# Affinity Maturation of an Antibody Fv Against a GIY-YIG Nuclease Family Protein

The target is a bacterial GIY-YIG nuclease family protein, and the binder is an antibody Fv with a heavy chain (HC) and a light chain (LC). Residues are numbered sequentially along each chain.

Target sequence: MTEDKFFVYILRSLRQSDKVYVGFTTNIQRRLDEHNAGTQTYFHRYAPWKLITYVVFHDRTTALAFEQYLKSPSGKAFAVKHLLPPVQN

Starting design, the first working design: VH: EVQLVESGGGLVQPGGSLKLSCAASGFPLGRFFSHWVRQASGKGLEWVGRIDSKADGGATAYAASMRGRLTISRDDSKNTAFLQMNSLKSDDTAMYYCVIIFSDSQRQWGQGTLVTVSS VL: DIVMTQSPLSLSVTPGEPASISCRSSQSDDETFLNFNFEWYLQKPGQSPQPLIYLVAFRASGVPDRFSGSGSGTDFTLKIIRVEAEDAGTYYCMQQLDWRLTFGQGTRLEIK

The two are predicted to dock like this:
């Protein structure tokens, strides 16, 4: 059975390990490759990026709402406590 | 199908009031931040303000130029956001859009509703 | 408050030639959770604005690959390799920071 998959993902910069990005995609590997491409100047100064975690949803609206939540102050706190490994310094 | 339909625009005299509506269908509006953006004829786009999602407490924020004259609200049972405008001035004449930013890659704009402030 | 400054404000281009539009932001994103989003929109006459580019360089769905975005820090550029008649309209840059939206003044692109 074919099911639609919607990914909410978290990246951590390998260059500056306190930098985190939260995004949404339907193709996780293609999206990671895009973030690590050297032509994307906004993300270039923190590349390479490592995929830390992702959550799969089968409902698009629920996935989008979760991405937005993770970008909010309460969602960031949740992510730090439960989704992100500790930053090594 | 995701849709946003603005309504409530029209002709109003300076000093008057209007309440604009943004009715959403195909998704629960209260799960997302809702924005209002306006555009005067022949002019650029100007952010007016927002209301946060229900999960983030439904707080509001406004552009500095709009402070004190506008109130944004949402009625989750009607899946509708509102922009209450008071003490209208002629330079408030514009097309008013509601905008939902679902993600870094997905946006929804309504068709707009025209507000004309003229004596 | 963030200020977005576009240049040029008006541009007339022969079909098939390149076009370039610059946008400068008064503030950059330096947060631990990067929530900065820099976007480009096209508004054709009589229509709502339509997304072209998000996250500085990613093309929105359905946008031809002749459109490209670049930039870093506070300086951003939209390029059209080969302008076509359907590209006419007004281009806006937009920055989303802390869920506040700021638009540039717009650049009107005219074809010949």
């Amino acid at each position: 059975m074919t099911e639609d998959k919607f990914f909410v993902y978290i990246l951590r910069s390998l260059r500056q390990s306190d930098k985190v990005y939260v995004g949404f995609t339907t193709n996780i590997q293609r999206r990671l490759d895009e973030h690590n491409a050297g032509t994307q100047t906004y993300f270039h100064r923190y590349a390479p990026w490592k995929l830390i975690t992702y959550v799969v949803f089968h409902d698009r609206t629920t996935a989008l709402a979760f991405e937005q939540y993770l970008k909010s102050p309460s969602g960031k706190a949740f992510a730090v406590k439960h989704l992100l490994p500790p930053v090594q310094n | 199908e995701v849709q946003l339909v603005e309504s409530g625009g029209g002709l109003v005299q300076p000093g008057g009031s209007l309440k604009l509506s943004c009715a959403a269908s195909g998704f629960p509006l209260g799960r997302f931040f809702s924005h209002w953006v306006r555009q005067a004829s022949g002019k650029g786009l100007e952010w007016v303000g927002r209301i946060d999602s229900k999960a983030d407490g439904g707080a509001t924020a406004y552009a500095a130029s709009m402070r004190g004259r506008l109130t944004i609200s949402r009625d989750d049972s009607k899946n509708t956001a509102f922009l209450q405008m008071n003490s209208l001035k002629s330079d408030d004449t514009a097309m008013y859009y509601c905008v939902i930013i679902f993600s870094d890659s997905q946006r929804q704009w309504g068709q707009g509703t025209l507000v004309t402030v003229s004596s | 408050d963030i200020v977005m400054t576009q240049s040029p404000l008006s541009l007339s281009v022969t079909p098939g030639e390149p076009a370039s539009i610059s946008c400068r932001s008064s503030q950059s994103d330096d947060e631990t959770f990067l929530n900065f989003n820099f976007e480009w929109y096209l508004q054709k006459p009589g229509q709502s604005p339509q997304p072209l580019i998000y996250l500085v360089a990613f093309r929105a769905s359905g946008v031809p690959d002749r459109f490209s975005g670049s930039g870093s820090g506070t300086d951003f550029t939209l390029k059209i390799i080969r302008v076509e008649a359907e590209d006419a309209g007004t281009y806006y840059c937009m920055q989303q920071l802390d869920w506040r939206l700021t638009f540039g003044q717009g650049t009107r692109l005219e074809i010949k």

Every structure and every effect on binding described here is computed from models; none has been tested at the bench.

## CDR-L1 and the target's strand residues

Consider LC D29E with LC Y54R. D29 only grazes target Y42 and R45, while Y54 hydrogen-bonds to target R31 and packs against it. Relative to the working design, the predicted affinity is neither raised nor lowered, so neither substitution is kept. E29 gains a hydrogen bond to Y42, but R54 has no lasting contact, plausibly because it carries the same positive charge as target R31.

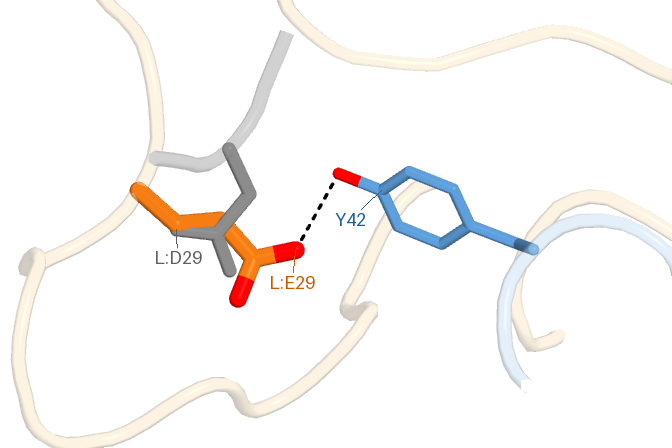
LC D29E near target Y42, with the old side chain gray, the new one orange and the target blue. These views use one predicted model apiece and draw its polar contacts as dashes; only those that persist from model to model count as bonds in the text.

The next variant pairs LC L34F with LC F36L. L34 pairs backbone to backbone with target V20 and packs on F43, Y46 and W49; F36 packs on Y42. With both changes, the binder is predicted to hold the target just as firmly, and the working design stands. F34 keeps the V20 pairing and covers Y21, Y42, F43 and W49, while L36 still covers Y42. Trading one nonpolar side chain for another at each position probably leaves the balance intact.

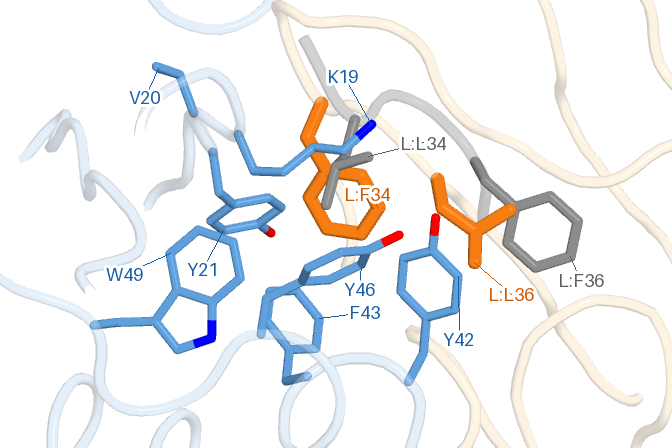
LC L34F and LC F36L among target residues K19, V20, Y21, Y42, F43, Y46 and W49.

## CDR-H1 beside the target's helix residues

This variant combines HC R31G with LC F36L. HC R31 packs on target A65, and LC F36 packs on Y42. Assessed computationally, the binder underperforms the working design, which is retained. The model gives no reliable placement for either new residue. Glycine has no side chain with which to cover A65, a likely cost, though the pair doesn't isolate it.

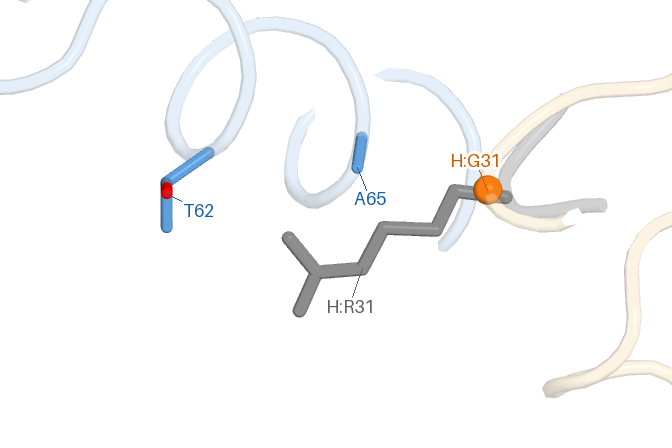
HC R31G near target T62 and A65.

HC F33R and LC F58L come together next. HC F33 packs on target Q68 and hydrogen-bonds to it through its backbone; LC F58 packs on target R31 and E34. The model suggests that the pair leaves affinity where it was, and the working design is unchanged. Both new side chains make only slight contact with the same residues. These thinner contacts don't explain why the prediction holds level.

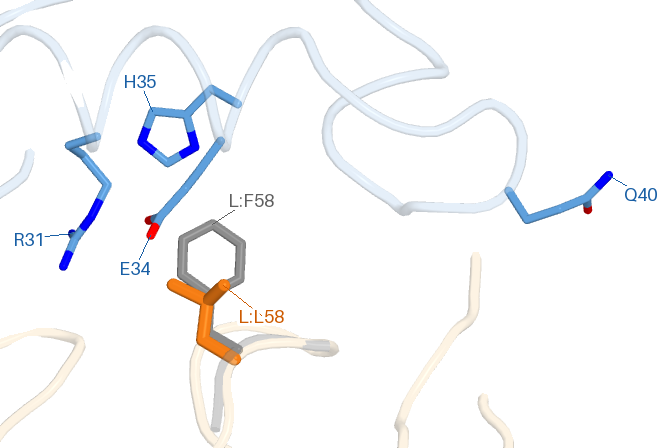
LC F58L near target R31, E34, H35 and Q40.

## CDR-H3 and its polar contacts

Consider HC D104I with HC Q106N. D104 hydrogen-bonds to target Y21 and forms a salt bridge with target R31, despite sitting near the like-charged E67. Q106 hydrogen-bonds to R60. Relative to the working design, predicted affinity is lowered by a large margin, and both substitutions are dropped. The new side chains can't be placed with confidence, but isoleucine cannot form a salt bridge, which probably contributes.

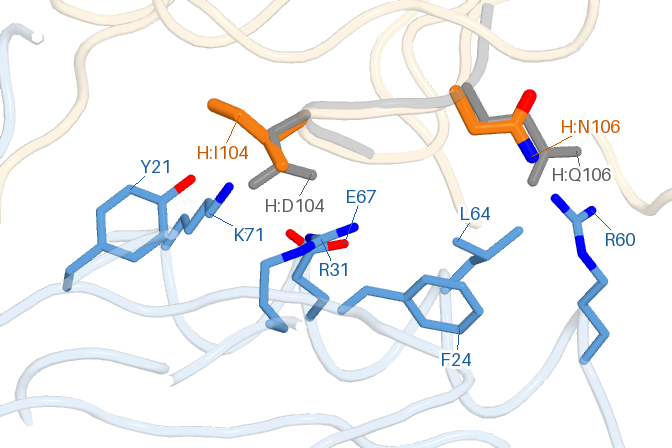
HC D104I and HC Q106N among target Y21, F24, R31, R60, L64, E67 and K71.

## CDR-H2 and CDR-L2

Here HC A55L joins HC D56A. A55 has no steady target contact, while D56 hydrogen-bonds to target S72. With this pair, the binder is predicted to hold the target more firmly, and both substitutions enter the working design. L55 packs on Y69, while A56 merely brushes S72. The new nonpolar contact may outweigh the lost hydrogen bond.

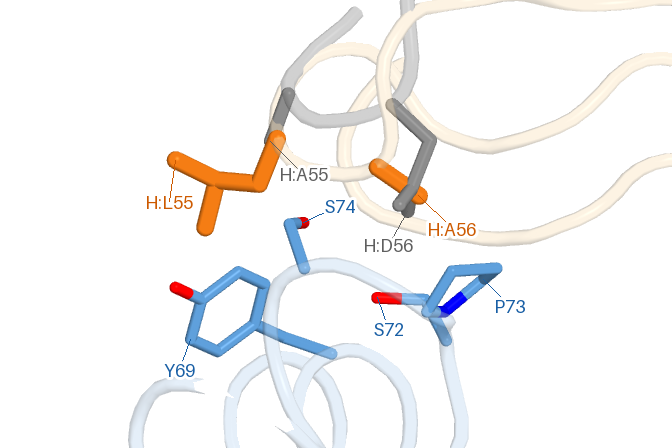
HC D56A and HC A55L near target Y69, S72, P73 and S74.

The next variant changes that new leucine, HC L55R, alongside LC F58M. L55 packs on target Y69, and F58 now packs on E34. Assessed in the model, the binder underperforms the working design, so L55 and F58 stay. R55 still packs on Y69, and M58 moves to F43. Arginine's charge may suit this contact less well than leucine, but the pair doesn't separate the two effects.

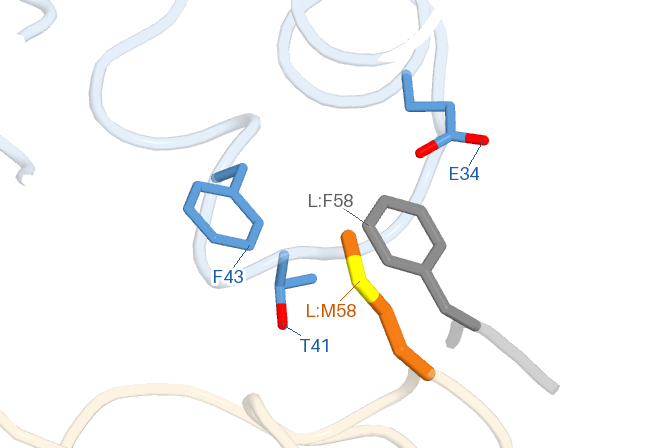
LC F58M near target E34, T41 and F43.

LC N37A and LC F58S follow. N37 has no steady target contact; F58 packs on target E34. The model suggests that this pair leaves affinity higher than before, and both substitutions are carried forward. Neither new residue touches the target steadily. Elsewhere, LC L34 gains K19 and LC F36 gains Y21 and Y46, while HC F102 loses L64 and HC S103 loses F24. With contacts shifting both ways, the cause remains unclear.

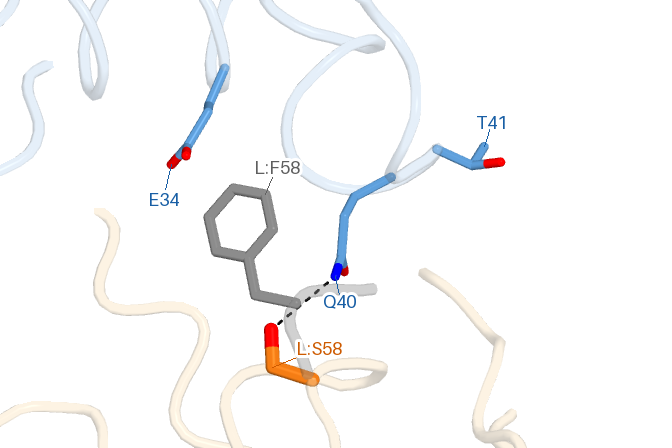
LC F58S near target E34, Q40 and T41.

## Larger and smaller side chains across both chains

Consider HC S53L, HC Q106E and LC F33W together. S53 grazes target Q68, Q106 hydrogen-bonds to R60, and LC F33 packs on V20, V22, K76, A79 and V80. Relative to the working design, predicted affinity is much lower, and all three are rejected. Locally the new contacts look sound: L53 covers Q68 and Y69, E106 forms a salt bridge with R60, and W33 adds L84. However, HC F33 and HC I101 both lose backbone hydrogen bonds to Q68, which may be part of the cost.

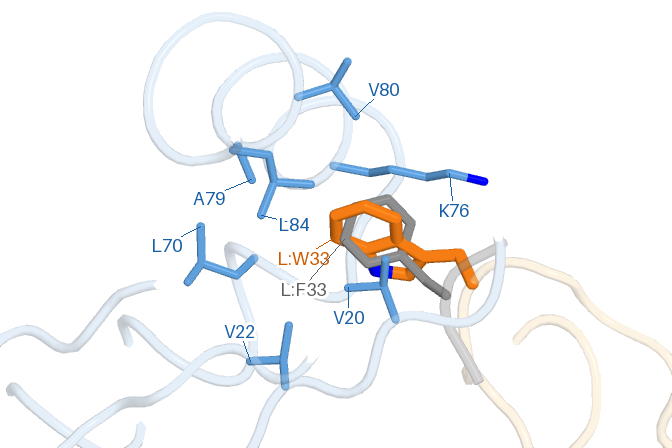
LC F33W among target V20, V22, L70, K76, A79, V80 and L84.

HC R31L is paired with LC F33M. HC R31 packs on target A65, and LC F33 covers the same five residues as before. With these changes, the binder is predicted to hold the target less firmly, and the working design stays put. L31 keeps A65, but M33 leaves its former partners for Y42. Losing an aromatic side chain there is a plausible reason.

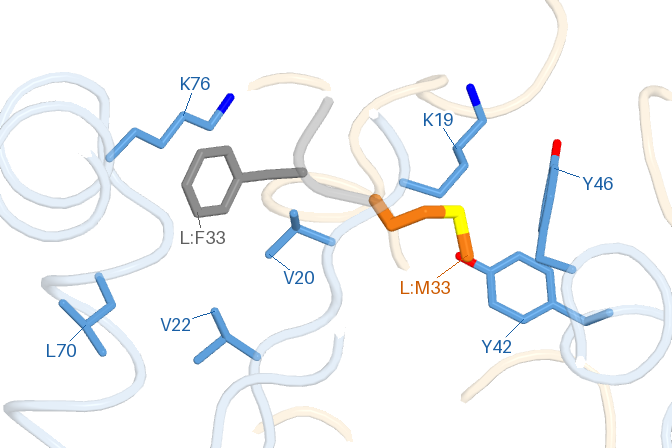
LC F33M among target K19, V20, V22, Y42, Y46, L70 and K76.

Next come HC P28K and HC L55F. P28 packs on target T61, and L55 packs on F66 and Y69. Assessed by prediction, the binder underperforms the working design, and neither substitution is adopted. K28 finds no steady contact, and F55 keeps only Y69. The reduced nonpolar contact fits the result, without showing which change matters more.

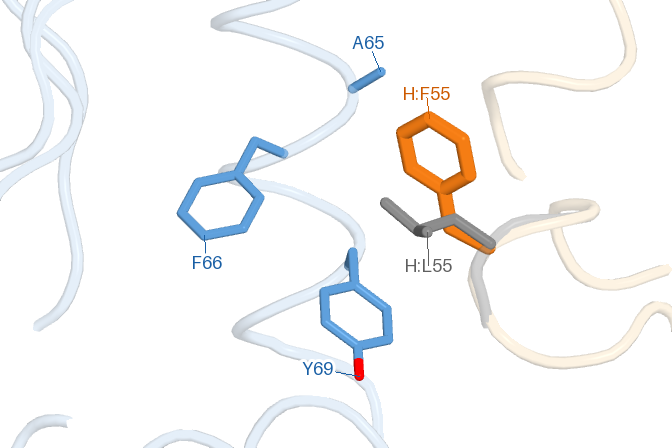
HC L55F near target A65, F66 and Y69.

## CDR-L1 and CDR-L3, with their heavy-chain partners

This variant joins LC N35E and LC W99F. N35 barely reaches target Y21; W99 packs on K71, S72, P73 and K76. The model suggests that the pair leaves affinity higher than before, and both substitutions join the working design. E35 lies lightly against Y21, K71 and K76, while F99 packs on Q68, K71 and S72. A negative charge near two lysines is plausibly favorable.

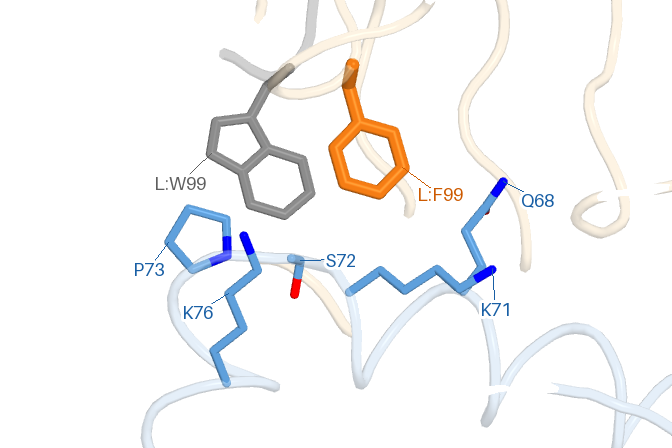
LC W99F near target Q68, K71, S72, P73 and K76.

Consider LC F33Y with LC F36L. F33 still covers V20, V22, K76, A79 and V80, and F36 packs on target Y21, Y42, F43, Y46 and W49. Relative to the working design, predicted affinity is neither raised nor lowered, so both phenylalanines remain. Y33 has no steady contact, and L36 gives up Y46 and W49. A new salt bridge from LC E35 to target R45 may help offset the losses.

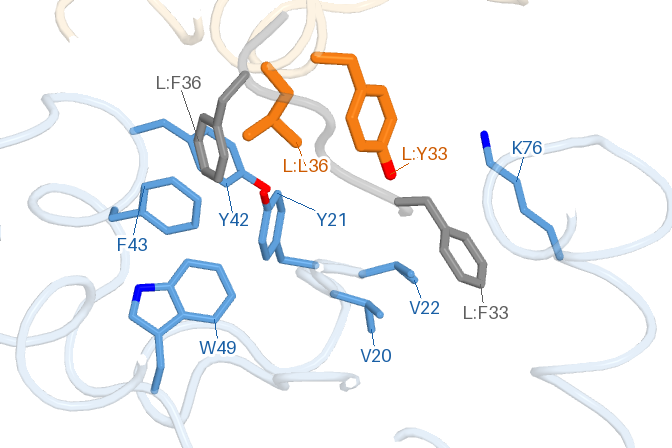
LC F36L and LC F33Y among target V20, Y21, V22, Y42, F43, W49 and K76.

HC F33E and LC L34V are tried together. HC F33 packs on target Q68 and hydrogen-bonds to it through its backbone; LC L34 packs on K19 and Y46 and pairs with V20 through its backbone. With both, the binder is predicted to hold the target far less firmly, and the working design is kept. Neither new residue is placed reliably. Exchanging a nonpolar ring for a charged glutamate, and leucine for the smaller valine, may both cost contact.

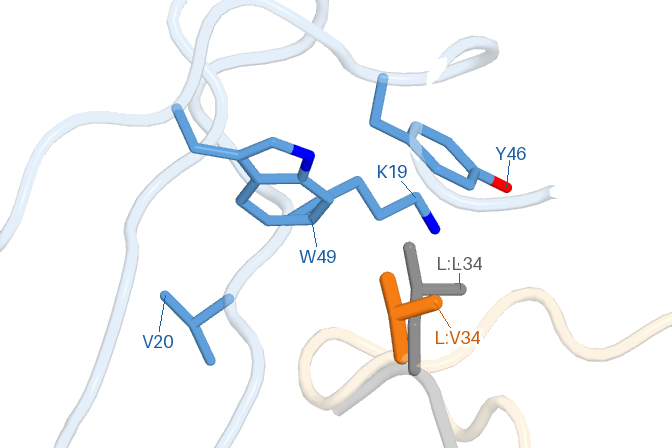
LC L34V near target K19, V20, Y46 and W49.

The last variant brings HC S103T, LC E31G and LC T32M. S103 grazes target L64 and E67. E31 forms a salt bridge with K76 and a backbone hydrogen bond to K19, and T32 pairs backbone to backbone with V20. Assessed in the model, the binder outperforms the working design, and all three substitutions are retained. T103 packs on L64 and hydrogen-bonds to E67, G31 keeps the K19 bond, and M32 keeps its pairing while packing on V20 and V80. Methionine's nonpolar fit to these valines is a likely benefit, and LC D98 now forms a salt bridge with K76.

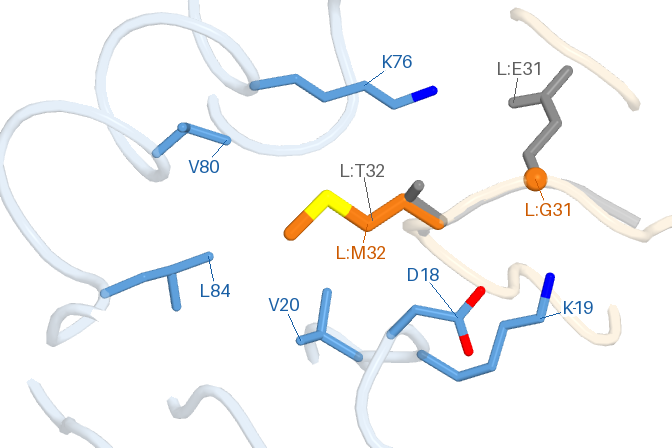
LC T32M and LC E31G among target D18, K19, V20, K76, V80 and L84.

This last working design is the overall best, predicted to bind far better than the start. It carries HC A55L, D56A and S103T, and LC E31G, T32M, N35E, N37A, F58S and W99F.

Final design: VH: EVQLVESGGGLVQPGGSLKLSCAASGFPLGRFFSHWVRQASGKGLEWVGRIDSKLAGGATAYAASMRGRLTISRDDSKNTAFLQMNSLKSDDTAMYYCVIIFTDSQRQWGQGTLVTVSS VL: DIVMTQSPLSLSVTPGEPASISCRSSQSDDGMFLEFAFEWYLQKPGQSPQPLIYLVASRASGVPDRFSGSGSGTDFTLKIIRVEAEDAGTYYCMQQLDFRLTFGQGTRLEIK

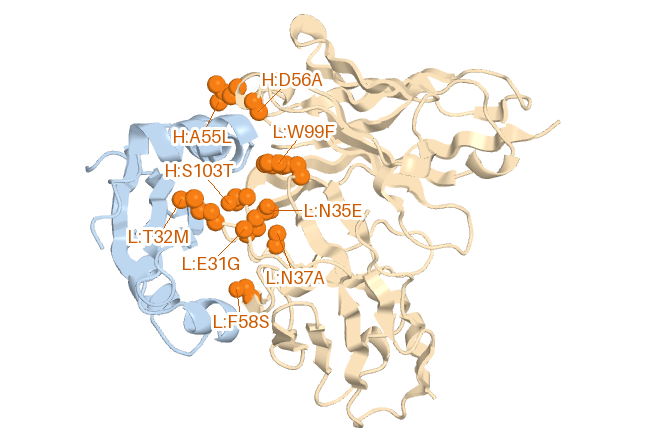
The whole final complex, with the target pale blue, the binder pale orange and the side chains that differ from the start shown as orange spheres.

## What this target wants from a binder

The predictions favor nonpolar side chains in CDR-L1 against the target's strand residues and the helix residues beside them. LC F33 is best left as phenylalanine: tyrosine draws level, while tryptophan and methionine appear only in weaker combinations. LC 34 accepts leucine or phenylalanine, but valine falls in a much weaker pair. LC M32 and LC F99 arrive in improved groups. LC 36 tolerates leucine in two of three pairings, and LC 58 needs no aromatic ring.

On the heavy chain, the predictions favor leucine at 55 over arginine or phenylalanine, and arginine at 31 over glycine or leucine. HC 33 suits phenylalanine; arginine draws level, whereas glutamate belongs to a much weaker pair.

Charge matters too. Target R31, K71 and K76 favor acidic partners such as HC D104 and LC D98, and HC Q106 is best kept facing R60. The patterns to avoid are losing the acid at HC 104, placing one at HC 33, and enlarging several contacts at once. Because every variant combines substitutions, these remain leanings rather than isolated effects.